Target, the chemotaxis protein CheW from Cyanophyceae: MPDTMANVVPDVVRDRVRDPLHAAGEGSTPVLFLLFAVGDAYYAIESASVVEVIPRVSLRAVRNFPTYVSGLFNYRSTIVPVIDLCQFIEQRPSGSNLSTRIIMVSHRGPDGSGRIFGLLAERVTDTLMKAPASFSDSALQANSKPYLGGVALDERGLIQVIHLDVLLRHASAGVPSETLSLATP

Starting design, a 67-residue minibinder: MPERIPVRIVFRSGRVIEVEADANRVRLDDSGYVEVRPADDATSHLFTRDAIIRFEPNSIHIRVNED

Predicted starting complex, target first:
Amino acid sequence: MPDTMANVVPDVVRDRVRDPLHAAGEGSTPVLFLLFAVGDAYYAIESASVVEVIPRVSLRAVRNFPTYVSGLFNYRSTIVPVIDLCQFIEQRPSGSNLSTRIIMVSHRGPDGSGRIFGLLAERVTDTLMKAPASFSDSALQANSKPYLGGVALDERGLIQVIHLDVLLRHASAGVPSETLSLATP
Amino acid sequence: MPERIPVRIVFRSGRVIEVEADANRVRLDDSGYVEVRPADDATSHLFTRDAIIRFEPNSIHIRVNED
């Protein structure tokens, strides 16, 4: 097994202005991402923010919520809102098909409370092991959406990282505070 | 060599399968099946669309509603 990359720590690193070992350790170590599609675009979120992926479930309809809130449901004795990512990102509702799933994620609100949200994702969810530093910010910076991160080329095309904490902070701003209090496990 | 991740699959009967999977080959296809491909085996494991995929820091746990 010729894996020289895993067994080598460069001794010359300490002679440079920036320690490449520290830079390599922070952004070049692969982490697991969860992939999903919205229309023709592919997105990735780090699995560390993901609790689990579950099949689509029936949601309780809500009134006077933002259109991107598909509804509420009882997740393990916690009432959680479900964010329709197609509606949030592209202003169109997600399709109804068998590949649609709910990605359960954890998020720390501005008051420090832990909250659980569902993300309704339209199509195909793969795992991808990739170094976060391999995503480049330069290709799509013309968009003014603060929750979108860097991009990388994959066999499926371009994949764009979502900064989930930023996305949920924006999405939850339109959710009534009493509803957000219920989403605390 | 592909990146490897332990995957534990628990069936409704209580049966357990543990594999070292290719971390890029744990996928939910358009038909809704969950697929896990062992890292050194071309044969994939397929589970129904009602499987629940839980992410742990160093592993993936899949609960399937079948025996």

The site lies along the target's strands at Val51 to Ile54 and Thr125 to Met129. In the starting design, binder Val26 and Leu28 form backbone hydrogen bonds with target Thr127 and Thr125, while binder Ile53 and Phe55 pair with target Val53 and Val51. Every structure and binding outcome here is a computational prediction, with no experimental measurement behind it. Each variant is compared with the reference, the best design so far.

## Leu28→Arg

Leu28→Arg is predicted to be severely damaging. Leu28 sits in the binder's third strand, packing against target Arg101 while its backbone pairs with Thr125. The variant cannot be placed on the target with confidence, plausibly because it brings a positive charge up against Arg101.

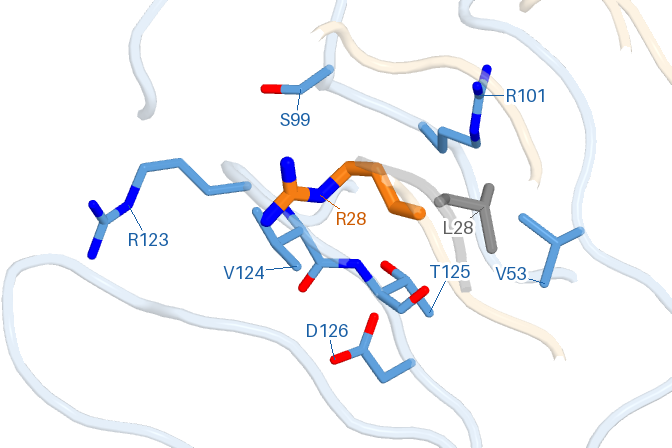
Leu28→Arg overlaid on the reference pose, with the old side chain gray, the new one orange and target residues, including Arg101, Val124 and Thr125, blue. The close-ups each come from a single predicted structure, whose polar contacts are dashed; the text follows the consensus of the predictions, so the two can differ.

## Ile53→Leu

The Ile53→Leu variant scores far below the reference. Ile53, in the binder's sixth strand, pairs backbone to backbone with target Val53, and with leucine no reliable binding mode emerges. Isoleucine branches at its beta carbon and favors extended strands, which may help hold this pairing.

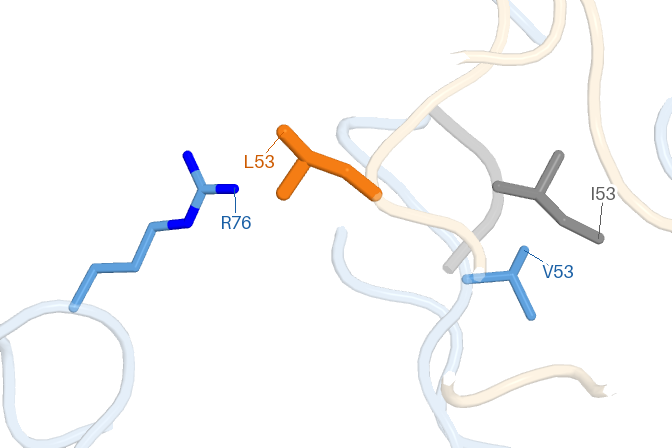
Ile53→Leu overlaid on the reference pose, near target Val53 and Arg76.

## Ile53→Arg

With Ile53→Arg, the design is a much poorer predicted binder. Again no dependable pose is found. Arginine adds charge, but since leucine also fares badly, the loss of isoleucine's shape is the likelier shared cause.

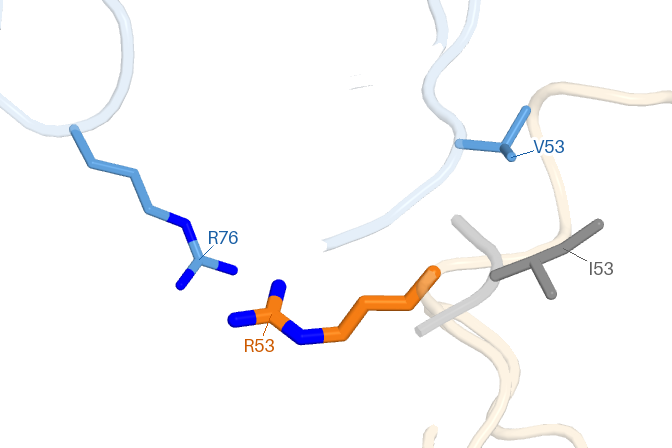
Ile53→Arg overlaid on the reference pose, beside target Val53 and Arg76.

## Arg49→Pro

Arg49→Pro is predicted to be advantageous. The arginine, in a binder loop, rests against target Leu98. Proline gives up that contact, and its backbone accepts a hydrogen bond from target Arg101. Stiffening the loop and removing a positive charge near Arg101 could both contribute. This variant becomes the reference.

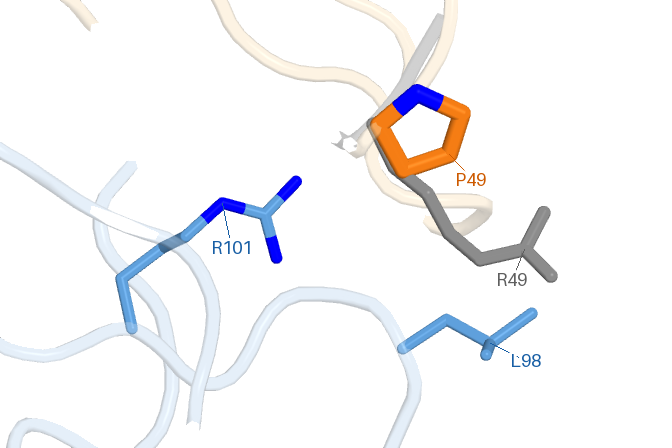
Arg49→Pro with target Leu98 and Arg101.

## Asn58→Gln

Asn58→Gln scores below the new reference. Neither amide side chain makes lasting contact with the target from this loop. Elsewhere, the backbone of binder Asp30 gains a hydrogen bond to target Ser99, so the contacts do not account for the decline.

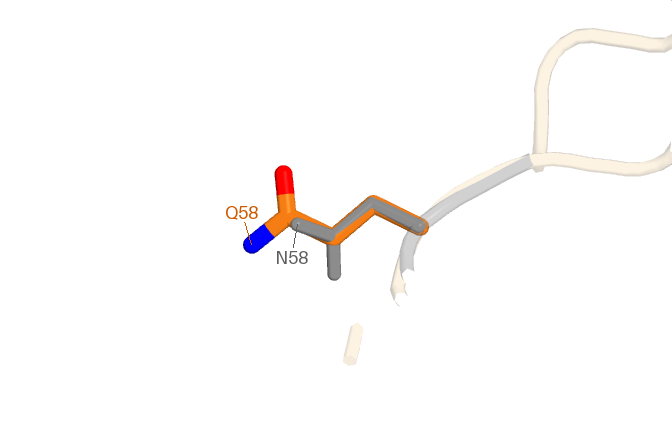
Asn58→Gln, with the old binder overlaid on the new pose and no target residue near enough to draw.

## Ile52→Ser

The Ile52→Ser variant is a poorer predicted binder. Ile52, in the sixth strand, lies against target Glu52 and Ile54. Serine still touches both and adds a hydrogen bond to Glu52, but that probably cannot repay the loss of a larger hydrophobic side chain.

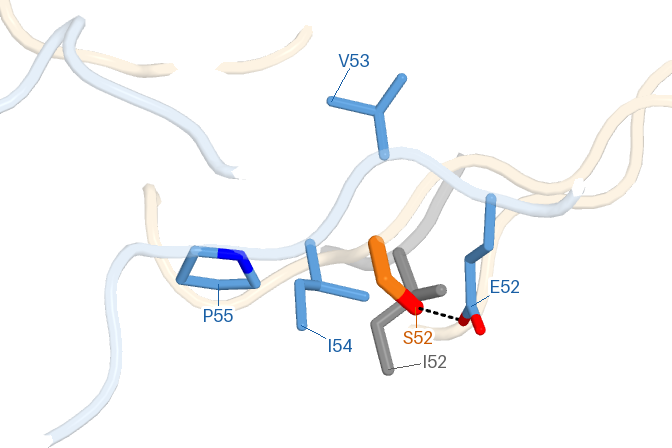
Ile52→Ser with target Glu52, Val53, Ile54 and Pro55.

## Ile52→Leu

Ile52→Leu is predicted to be damaging. Leucine keeps the contact with target Ile54 but trades Glu52 for Pro55. Taken with the serine result, this suggests that hydrophobicity alone is insufficient and that isoleucine's branching suits this strand position.

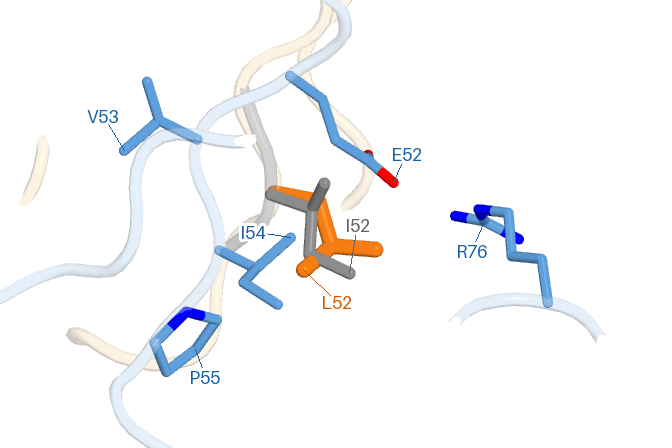
Ile52→Leu, with the old binder overlaid on the new pose, near target Glu52, Ile54 and Pro55.

## Phe55→Trp

Phe55→Trp scores far below the reference. Binder Phe55 nestles among target Leu32, Ser47, Val50 and Thr127, and its backbone pairs with Val51. Tryptophan leaves the binding mode uncertain, perhaps because its larger ring system does not fit this space.

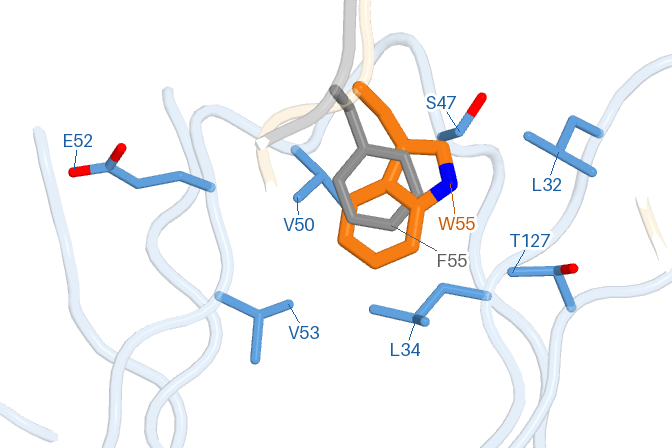
Phe55→Trp among target Leu32, Leu34, Ser47, Val50 and Thr127.

## Ile5→Ala

For Ile5→Ala, the predicted effect is strongly damaging. In the reference, Ile5 reaches from the binder's first strand to target Leu32. With alanine, no convincing complex forms in the model. Shortening the side chain may remove both that hydrophobic contact and support for the binder's own fold.

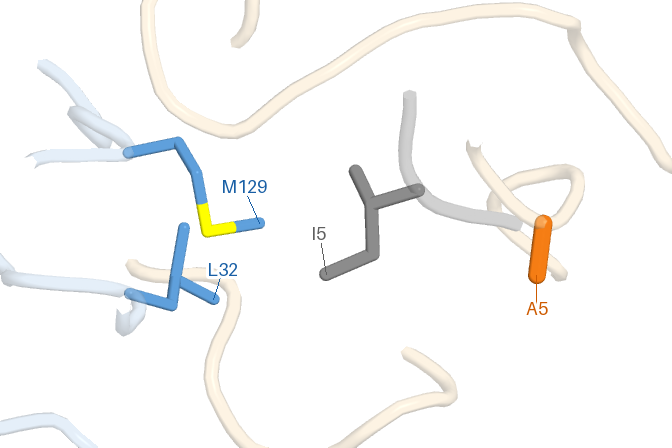
Ile5→Ala overlaid on the reference pose, near target Leu32 and Met129.

## Phe55→Leu

Phe55→Leu gives a far poorer predicted binder. The pose that sets phenylalanine against target Leu32 and Val50 is no longer reliably found. Leucine is hydrophobic, but it is smaller and lacks a flat ring, so it may underfill the space.

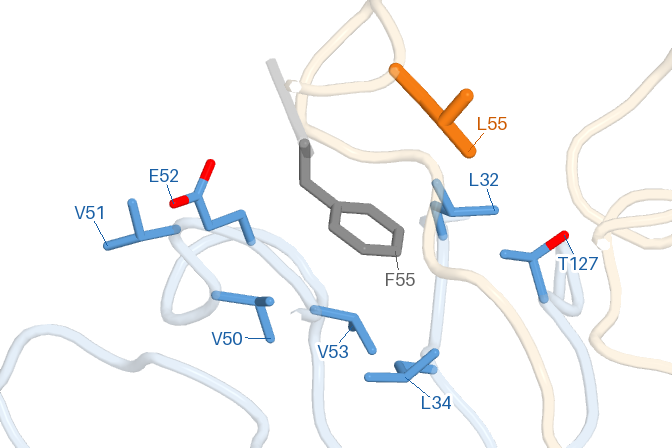
Phe55→Leu overlaid on the reference pose, among target Leu32, Val50 and Thr127.

## Phe55→Met

The Phe55→Met variant falls far below the reference in predicted binding. Even this flexible hydrophobic side chain yields no trustworthy pose. The tryptophan, leucine and methionine results together suggest that the target needs phenylalanine's particular size and shape here.

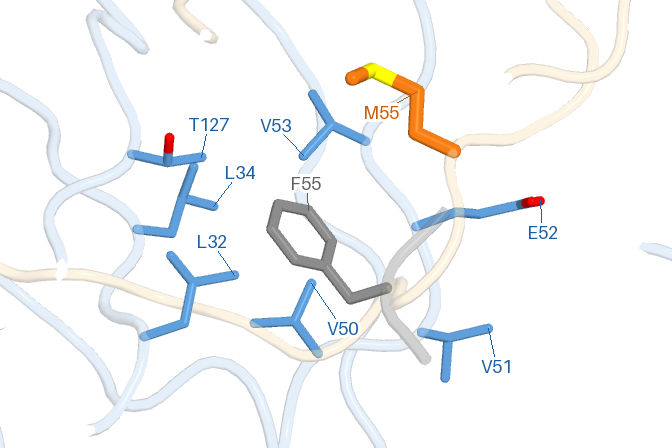
Phe55→Met overlaid on the reference pose, among target Leu32, Val50 and Thr127.

## Arg54→Met

Arg54→Met is predicted to be highly damaging. Binder Arg54 lies against target Glu52, with which it forms a salt bridge in the starting design. Methionine only grazes Val51 and Glu52, although binder Phe55 gains contact with target Val53. Losing a positive side chain beside the glutamate is a likely cause.

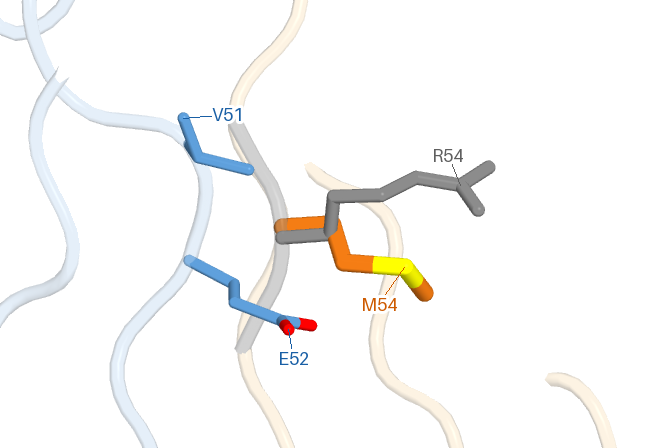
Arg54→Met with target Val51 and Glu52.

## Ala23→Phe

Ala23→Phe scores below the reference. Both side chains touch target Met129 from a binder loop, but in the variant binder Glu3 loses its packing on Met129 and binder Val26 its packing on Thr127. The bulky ring appears to displace its neighbors.

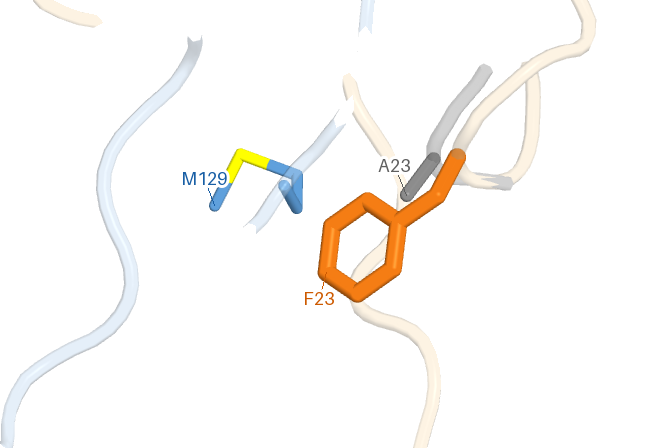
Ala23→Phe beside target Met129.

## Arg25→Lys

Arg25→Lys makes a poorer predicted binder. In the reference, this loop arginine only brushes target Thr127. Lysine keeps the charge but has no persistent contact, while binder Leu28 gains packing on target Thr125. These small shifts offer no clear explanation.

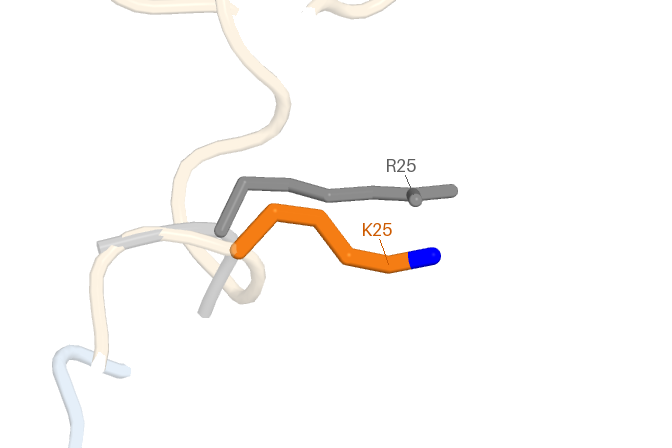
Arg25→Lys, with no target residue near enough to draw.

## Ser31→Asp

The Ser31→Asp variant scores above the reference. Either residue makes only glancing contact with target Leu98 from this loop. Elsewhere, binder Arg27 gains a salt bridge with target Glu155, and binder Phe55 reaches target Leu34. The benefit may therefore be indirect, through loop shape or overall charge. The mutation joins Pro49 in the reference.

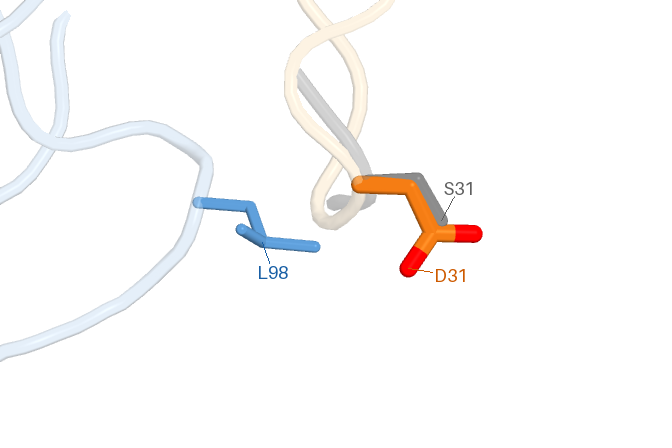
Ser31→Asp near target Leu98, with the old binder overlaid on the new pose.

## Leu46→Glu

Leu46→Glu is predicted to be very damaging. Neither residue has a stable target contact from the binder's fifth strand, yet the interface shifts. Binder Asn24 gains contacts with target Leu128 and Met129, and Val26 a hydrogen bond to Thr127. Binder Arg27 moves away from target Glu155 and Arg156, and Phe55 loses Leu34. A charge replacing leucine may disturb the fold that positions these residues.

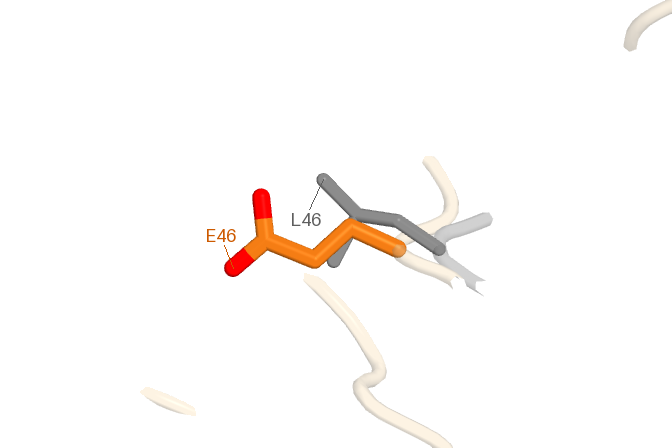
Leu46→Glu, with no target residue close enough to show.

## Leu28→Phe

With Leu28→Phe, the design is a better predicted binder. In the reference, leucine packs against target Arg101 and Val124. Phenylalanine keeps Val124 and the backbone pairing with Thr125, leaves Arg101, and adds packing on Val53 and Thr125. Binder Asn24 gains a hydrogen bond to the target's Met129 backbone, while Pro49 loses its bond to Arg101 and Phe55 its contact with Leu34. Unlike the arginine tried earlier, the uncharged ring seems to suit the valine surface, and it is carried forward.

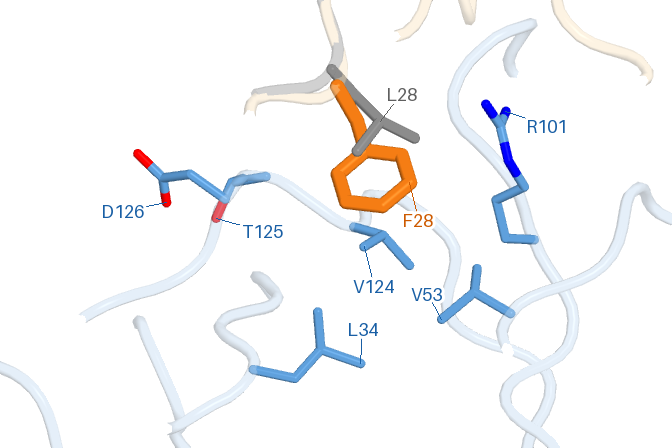
Leu28→Phe among target Val53, Arg101, Val124 and Thr125.

## The final design

The best design overall carries Leu28→Phe/Ser31→Asp/Arg49→Pro. It scores far above the starting design, and its interface is predicted with confidence.

Final sequence: MPERIPVRIVFRSGRVIEVEADANRVRFDDDGYVEVRPADDATSHLFTPDAIIRFEPNSIHIRVNED

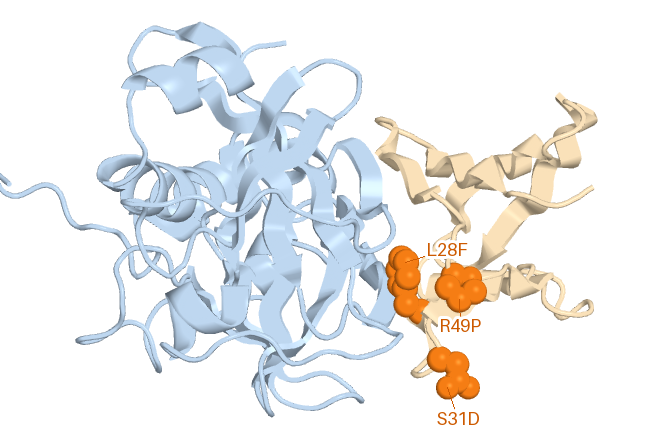
The whole final complex, with the target pale blue, the binder pale orange and the side chains that differ from the start as orange spheres.

## What this target wants

The predictions favor a binder that pairs backbone to backbone with both target segments: binder positions 26 and 28 with Thr127 and Thr125, and positions 53 and 55 with Val53 and Val51. On that framework, they favor phenylalanine at 28 against target Val53 and Val124, and phenylalanine at 55 against Leu32 and Val50. Beta-branched isoleucine is preferred at binder positions 52 and 53, as is a substantial hydrophobic side chain at 5 and arginine at 54 beside target Glu52.

In the binder's loops, the models favor a small residue at 23, arginine at 25, aspartate at 31, proline at 49 and asparagine at 58, though the reasons are less certain. They disfavor positive charge at 28, bulk at 23, and glutamate in place of Leu46. Even conservative swaps at 52, 53 and 55 are predicted to weaken binding, and an added hydrogen bond does not by itself make a better predicted binder.